Interviewer: What surface of the target does this binder cover?

Designer: A helical patch on a TPR-like protein from Dimargaritaceae, where methionines and other nonpolar side chains lie among charged and polar ones. The structures and binding effects are all predictions and may be mistaken.

Interviewer: Here is the target, possibly one domain of the full protein: MACFASATSPPPSGQSPSTSQTQADSSLAAGAEAFQAGNLTDALVHFQASVDASPSSAAYYNIGVCHYQLQQFPEAATAWDHSLELDPHRADVHLNLASVAFMHLKDTPRALEHLAAASRMDPQDGEIFYNYGCILESTGQLAQAIEKYQQAVDLGIERAKVNLRNAMARAMQQKAADSNKQQSE

And here is the starting minibinder, 65 residues long: MSQDERDDEITREDEMIARLALRMARELAEEGEFEAAREIAAAIEPFLVRMEKRSAEVQRRRAAR

In silico complex, binder last:
């Protein structure tokens, strides 16, 4: 039975799978309640039941958060990949993937790809540029890190000022050291 | 990447670092952080000298081809 009747035609057969969607919505809500109560394994059971009934980006996102808090990092990344398959335009999921990829999976190229995507989707979020700068600095890409830290500072991220100053001093000193080494050889 | 492309990339990076370092020294001084401003400024001068020397060397190599 449709939520409202069409005055001129029967509802298409695909428009009334309300039992599966109702089950998915109920399971999603139950998972959120368990999560708020701190019951991560119960939350996972409910979120999994939600995606089994009807896949959604929100349910996969929550599965990823639960896995992350349980320190199950490959599982968190897999769930967040599924979330992006269903909704590619979620900067918050890209950021979570970048964090887990860099911090826990040692996959810097993957982390940088997701940071680039997040920065295109939310170019006014200075936190994205701050995290981008931190990862670039950790891999020795000082010039690029300086650029991202300056973007973060310009967007109001005060703590990025210290990182910018330190990265700039190191970059200028590294260039001086390289020049002196060439001259002494 | 060709040597010319690598040289151009280094030039762009050096110019950006110099520009942002000068901006930082000015902004620190405007905020009253004079010791920090002087520390950055002290690093800028030798960096600019090396940047100019490198640029001249790159130009000399290209002219010799």
């Amino acid at each position: 039975m449709a939520c409202f009747a069409s005055a001129t035609s029967p509802p298409p057969s695909g428009q009334s799978p309300s039992t599966s969607q109702t089950q998915a919505d109920s399971s999603l809500a139950a998972g959120a309640e368990a999560f708020q109560a701190g019951n991560l394994t119960d939350a996972l059971v409910h979120f999994q039941a939600s995606v089994d009934a009807s896949p959604s980006s929100a349910a996969y996102y929550n599965i990823g958060v639960c896995h992350y808090q349980l320190q199950q990092f490959p599982e968190a990344a897999t769930a967040w990949d599924h979330s992006l398959e269903l909704d590619p335009h979620r900067a918050d999921v890209h950021l979570n993937l970048a964090s887990v990829a860099f911090m826990h999976l040692k996959d810097t190229p993957r982390a940088l790809e997701h940071l680039a995507a997040a920065s295109r989707m939310d170019p006014q979020d200075g936190e994205i540029f701050y995290n981008y700068g931190c990862i670039l600095e950790s891999t020795g890409q000082l010039a690029q890190a300086i650029e991202k830290y300056q973007q973060a500072v310009d967007l109001g991220i005060e703590r990025a000022k210290v990182n910018l100053r330190n990265a700039m001093a190191r970059a200028m000193q590294q260039k001086a050291a390289d020049s002196n080494k060439q001259q002494s050889e | 990447m060709s040597q010319d492309e690598r040289d151009d990339e280094i030039t762009r990076e050096d110019e950006m670092i110099a520009r942002l370092a000068l901006r930082m020294a000015r902004e620190l001084a405007e905020e009253g952080e004079f010791e920090a401003a002087r520390e950055i400024a002290a690093a800028i001068e030798p960096f600019l000298v090396r940047m100019e020397k490198r640029s001249a060397e790159v130009q000399r190599r290209r002219a010799a081809r």

How do they meet?

Designer: On binder helix 1, E13, M16 and I17 cover the area around target A143 and I146, while L20, A21 and M24 cover target Q150, L164, R165, M168 and M172. Binder D14 and R23 form salt bridges with target K175 and D154. On helix 2, I40, A43, F47 and R50 follow the target from R165 to S179. Every mutation is in the binder, and each mutant is built on and compared with the template, the best design so far.

Interviewer: Could you check whether E31P with K53E gives the target a stronger partner?

Designer: No, a far weaker one is predicted. Binder E31 and K53 only graze target K161 and Q183, yet the mutant cannot be placed reliably on the target. Proline lacks the backbone hydrogen that a helix uses for hydrogen bonding, so it may disturb helix 1.

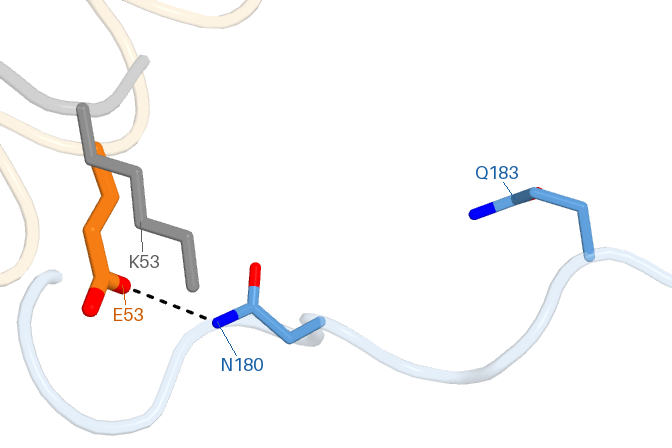
Binder K53E, with the old side chain in gray, the new one in orange, and target N180 and Q183 in blue. In every panel, a dashed line is a polar contact in that particular model; the text goes by what most predictions agree on, which may be fewer bonds.

Interviewer: Do L20M and F47P cost us anything in binding?

Designer: Yes, much of the predicted binding is lost. In the template, L20 rests against target Q150 and M168, and F47 against target M172 and K175. No dependable complex emerges afterward, plausibly because proline both removes the aromatic ring and strains helix 2.

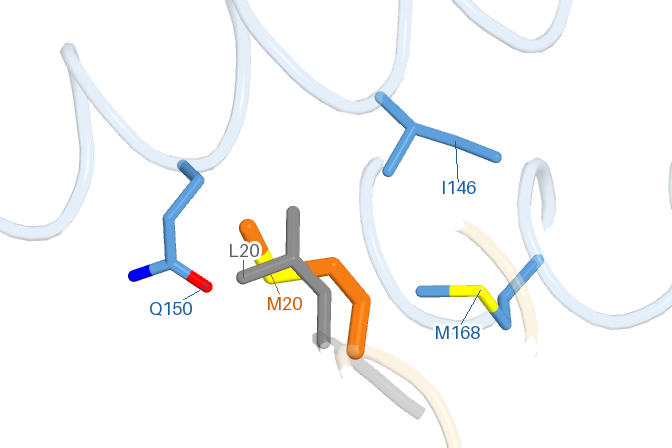
Binder L20M with target I146, Q150 and M168.

Interviewer: Is this a worse binder after L20F and R23F?

Designer: Yes, it is computed to bind far worse, and its position becomes uncertain. Phenylalanine cannot replace the salt bridge from binder R23 to target D154, and a rigid ring at 20 may fit poorly beside target Q150 and M168.

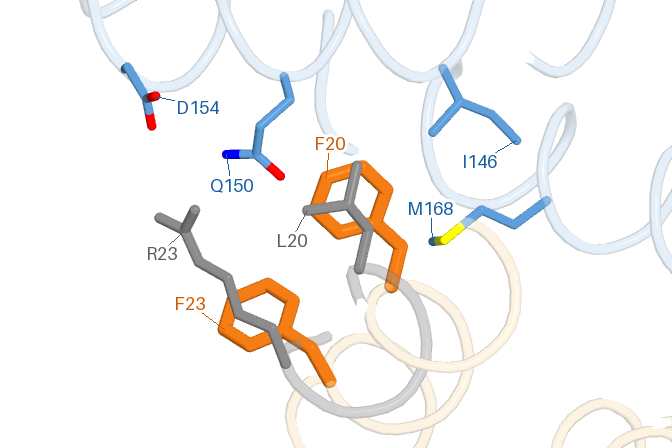
Binder L20F and R23F with target I146, Q150, D154 and M168.

Interviewer: Is binding diminished in the mutant with L28P and F47V?

Designer: Yes, greatly diminished in the prediction, with no trustworthy bound arrangement. Binder L28 has no lasting target contact, so proline there would presumably act by bending helix 1. Valine at 47 also offers target M172 and K175 much less surface than phenylalanine does.

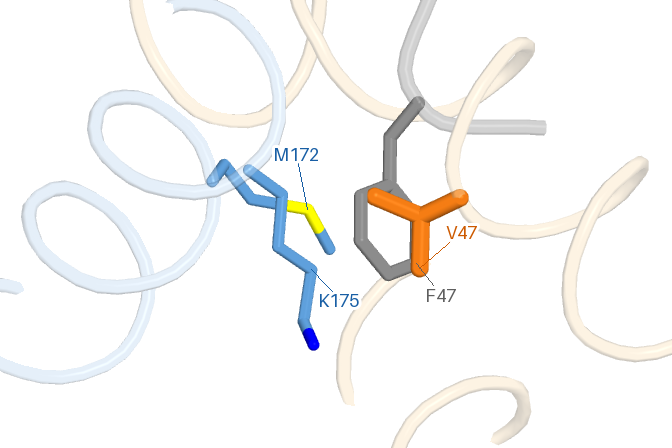
Binder F47V with target M172 and K175.

Interviewer: Is the binder improved by L28W and K53L?

Designer: It appears not; predicted binding worsens. The tryptophan reaches target K161, L164 and R165, and other contacts appear, but binder M24 loses target R165 and position 53 loses its light touch on target Q183. The large ring may compete with M24, so added contacts need not mean a better fit.

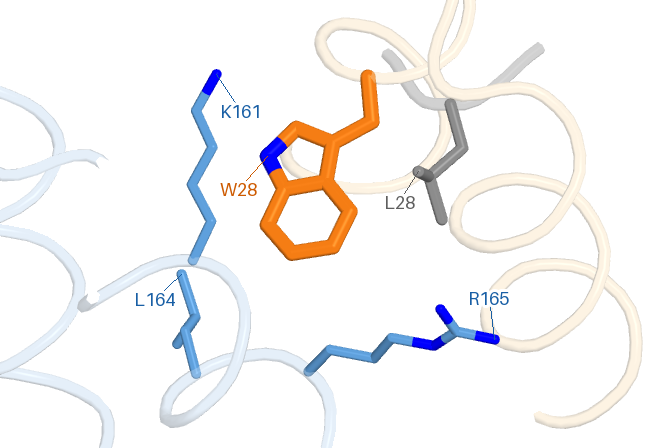
Binder L28W with target K161, L164 and R165.

Interviewer: With I10V and M24H, would the binder hold on more firmly?

Designer: No, far less firmly, as modelled. Position 10 skims target K175 either way. Position 24 shifts from target L164 and R165 to R165 and M168, while binder A21 loses M168. A polar ring probably substitutes poorly for flexible, nonpolar methionine beside that leucine.

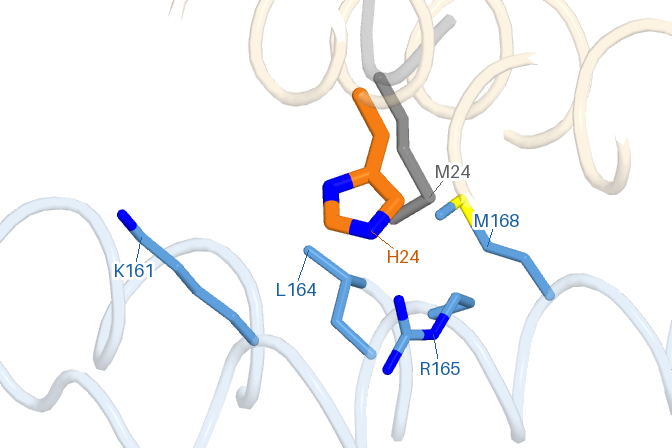
Binder M24H with target K161, L164, R165 and M168.

Interviewer: Do M24I and R50P give the target a stronger partner?

Designer: No, a much weaker one is expected, and no reliable placement is found. Branched isoleucine may not reach target L164 and R165 as methionine does, and proline may distort helix 2 where R50 meets target A176 and S179. Their effects cannot be separated.

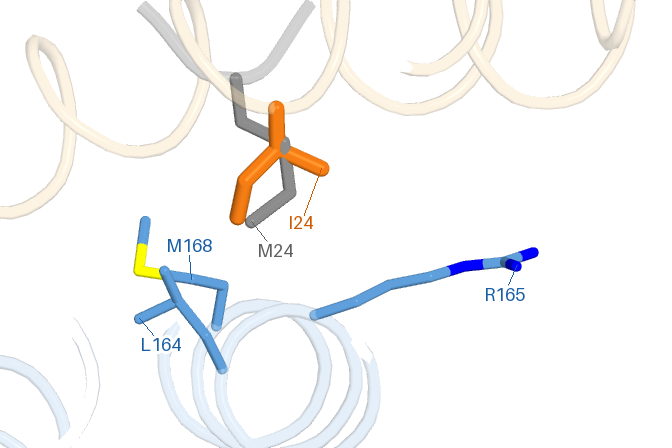
Binder M24I with target L164, R165 and M168.

Interviewer: Is there a binding cost to A43D with R50L?

Designer: No, it gains predicted binding and becomes the template. Binder L50 keeps target A176 but gives up S179, and leucine plausibly suits that alanine's nonpolar surface. Binder D43 only brushes target A169 and M172, whereas alanine sits snugly against M172. That methionine also gains binder I17 and loses A21. Either mutation could account for the improvement.

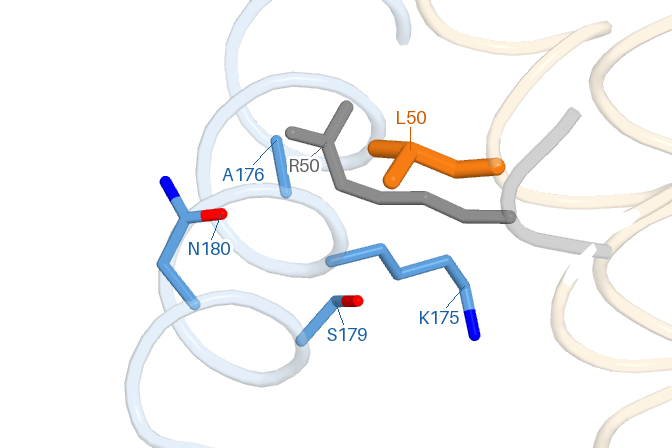
Binder R50L with target K175, A176, S179 and N180.

Interviewer: Is the binder worse after E9D and P46Q?

Designer: No, it is predicted to bind better, so both join the template. Neither position contacts the target steadily, before or after, and binder I17 and A21 actually lose contacts, so the interface doesn't explain the gain. Removing a proline might steady helix 2.

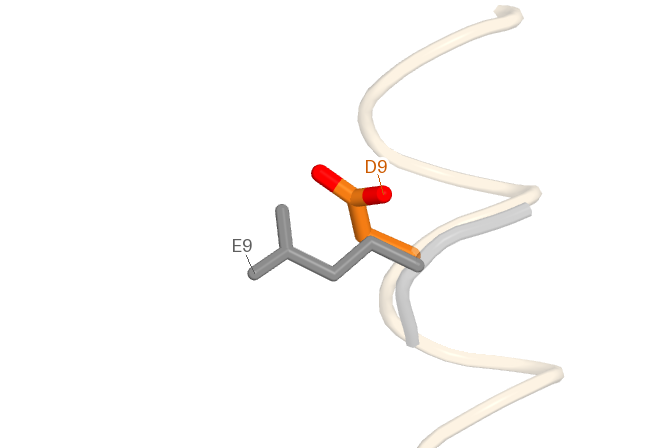
Binder E9D, with no target residue near enough to be drawn.

Interviewer: Is binding diminished with E13W and L50N?

Designer: Yes, computed binding is diminished. In this template, E13 forms a salt bridge with target K175; tryptophan forfeits it, lying against target A143 and Q144. Asparagine at 50 trades target A176 for S179. The lost charge pair or the lost nonpolar contact could be responsible, despite new contacts from binder M16 and A21.

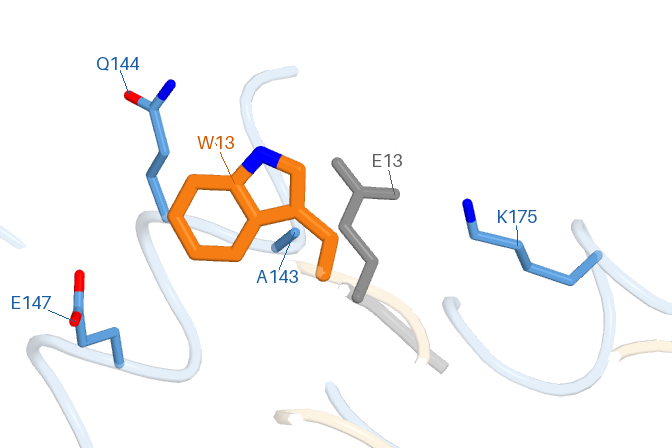
Binder E13W with target A143, Q144, E147 and K175.

Interviewer: Do A36I and D43K improve the binder?

Designer: Apparently not; modelled binding worsens. Binder I36 makes fuller contact with target R165, but the template's salt bridge from E39 to that arginine disappears, and position 43 loosens its contact with target M172. Lysine may also be unwelcome near a target helix already carrying positive R165 and K175.

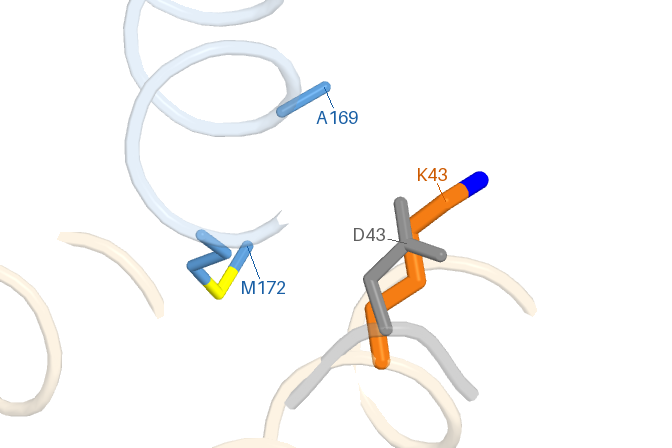
Binder D43K with target A169 and M172.

Interviewer: Would L20F with I40R make it hold on more firmly?

Designer: No, the predicted hold is far less firm. Binder F20 adds target I146 and E147 to its Q150 contact, but R40 merely grazes target R165, replacing light contacts with M168 and M172. Binder E39 loses its salt bridge, and D43 loses target M172. Repulsion between the arginines is a reasonable suspect, though L20F may contribute.

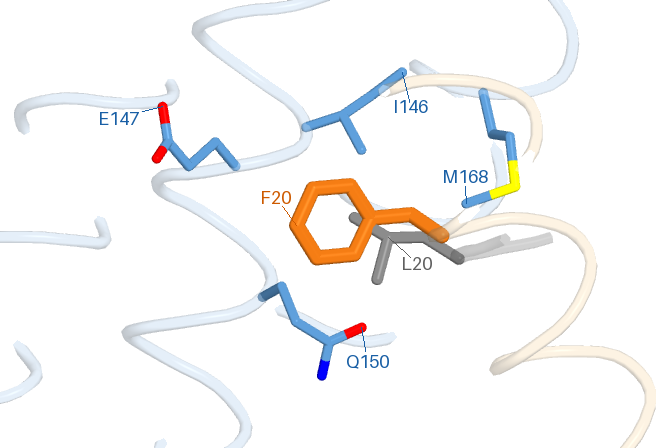
Binder L20F with target I146, E147, Q150 and M168.

Interviewer: Could you check whether E39Q and L50I make a stronger partner?

Designer: No, an equivalent one is predicted, so the template stays. Binder Q39 gives up the salt bridge to target R165, while I50 lies against target K175 as well as A176. Either that bridge matters little or the extra packing compensates.

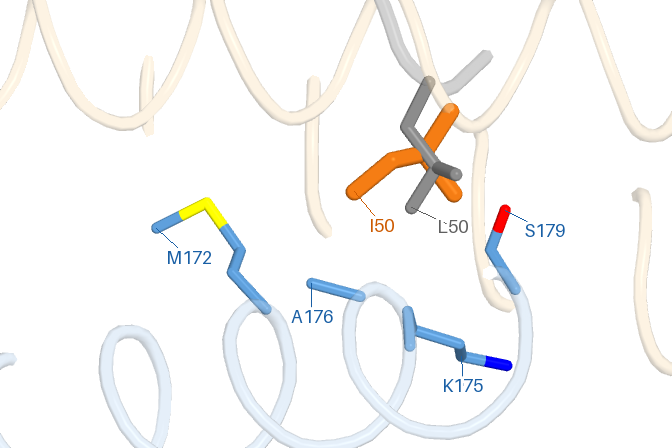
Binder L50I with target M172, K175, A176 and S179.

Interviewer: Do R23W and R54K cost any binding?

Designer: Yes, the computed loss is large. Position 23 exchanges its salt bridge with target D154 for glancing contacts with Q150, V153 and L164. Binder K54 gains a hydrogen bond to target Q182, and I17 and M24 add contacts, which leaves the missing bridge as the likeliest cause.

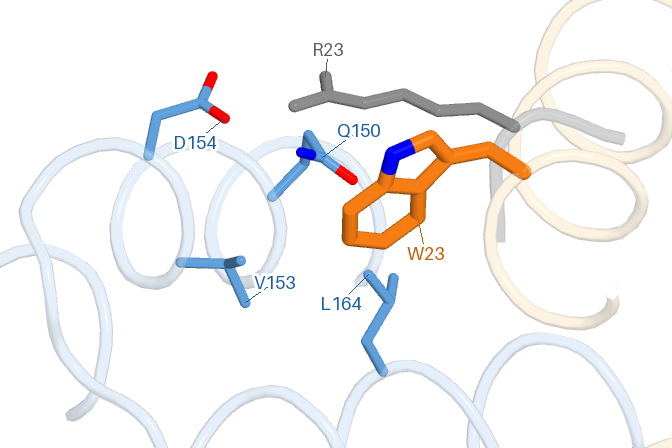
Binder R23W with target Q150, V153, D154 and L164.

Interviewer: Is it a worse binder with M24W and E39M?

Designer: Yes, far worse by prediction. The template's M24 spans target L164, R165 and M168, whereas tryptophan misses L164. Binder M39 loses the bridge to target R165. Since the E39Q mutant tolerates losing that bridge, I suspect position 24 more.

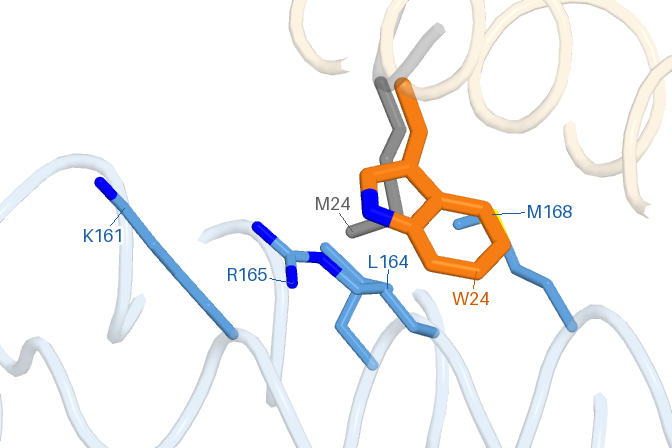
Binder M24W with target K161, L164, R165 and M168.

Interviewer: Is binding diminished by M24Q with K53E?

Designer: Yes, it is expected to weaken. Binder Q24 keeps target M168 but loses L164 and R165, while position 53 stays in faint contact with target Q183. Glutamine is about as long as methionine, which suggests that nonpolar character matters here, although the charge reversal at 53 could contribute.

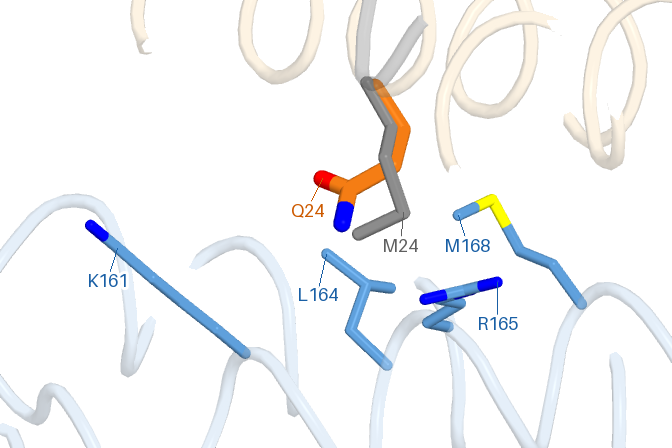
Binder M24Q with target K161, L164, R165 and M168.

Interviewer: Is the binder improved by L20S and R54Q?

Designer: It appears not; predicted binding is about the same, and the template stays. Binder S20 leaves target Q150 and skims I146 and M168, while Q54 just reaches target K175. Binder E13 loses its salt bridge, but I17 gains target A143 and I146, perhaps compensating. Leucine at 20 seems dispensable.

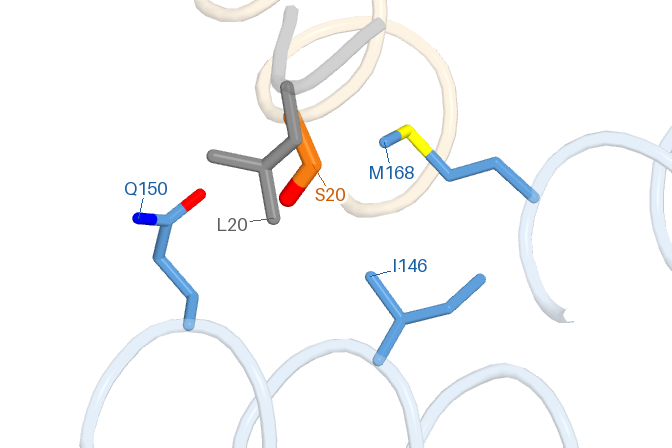
Binder L20S with target I146, Q150 and M168.

Interviewer: Given I40M and L50Y, would the binder hold the target more firmly?

Designer: Yes, more firmly in the prediction, and this becomes the template. Position 40 goes from brushing target M168 and M172 to resting against R165, and position 50 moves from target A176 to K175 and S179. Methionine and tyrosine may suit the long hydrocarbon stems of arginine and lysine. Binder I17 and A21 gain nonpolar contacts, while E13 and E39 lose their salt bridges and D43 loses target M172. Neither mutation can take sole credit.

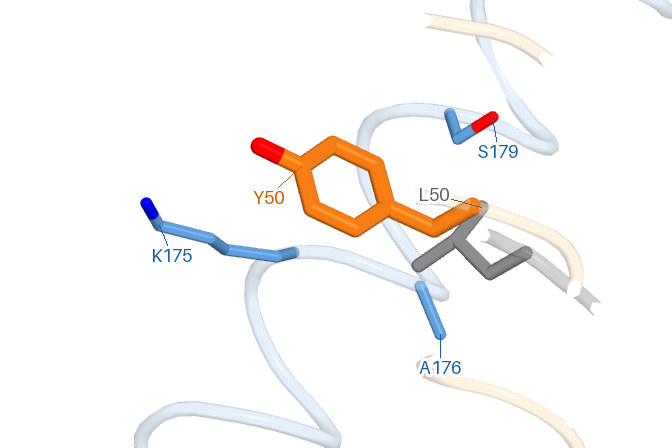
Binder L50Y with target K175, A176 and S179.

Interviewer: Which design is best overall?

Designer: That last template, predicted to bind far better than the start. It carries E9D, I40M, A43D, P46Q and R50Y: MSQDERDDDITREDEMIARLALRMARELAEEGEFEAAREMAADIEQFLVYMEKRSAEVQRRRAAR

Its interface is modelled with confidence and includes hydrogen bonds from binder D43 to target Q173 and from binder K53 to target Q183.

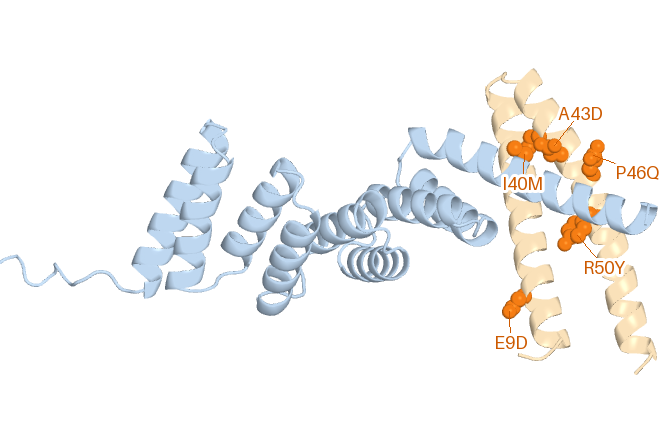
The whole final complex, with the target pale blue, the binder pale orange and side chains that differ from the start as orange spheres.

Interviewer: So what does this target want from a binder?

Designer: The predictions favor a nonpolar center, with binder I17, A21, I44 and F47 covering target I146, M168 and M172. Beside it, they favor methionine at 24, reaching target L164, and arginine at 23, pairing with target D154. The bridge from binder D14 to target K175 is also present in the best design, while those from E13 and E39 look expendable. On helix 2, the favored combination has methionine at 40, aspartate at 43, glutamine in place of proline at 46, and a largely nonpolar side chain at 50, tyrosine in the best design.

Because the mutations come in pairs, these preferences are inferences. The predictions argue against new prolines in the helices, positive charges at 40 or 43, aromatic rings at 20 or 23, and polar or bulky replacements for M24.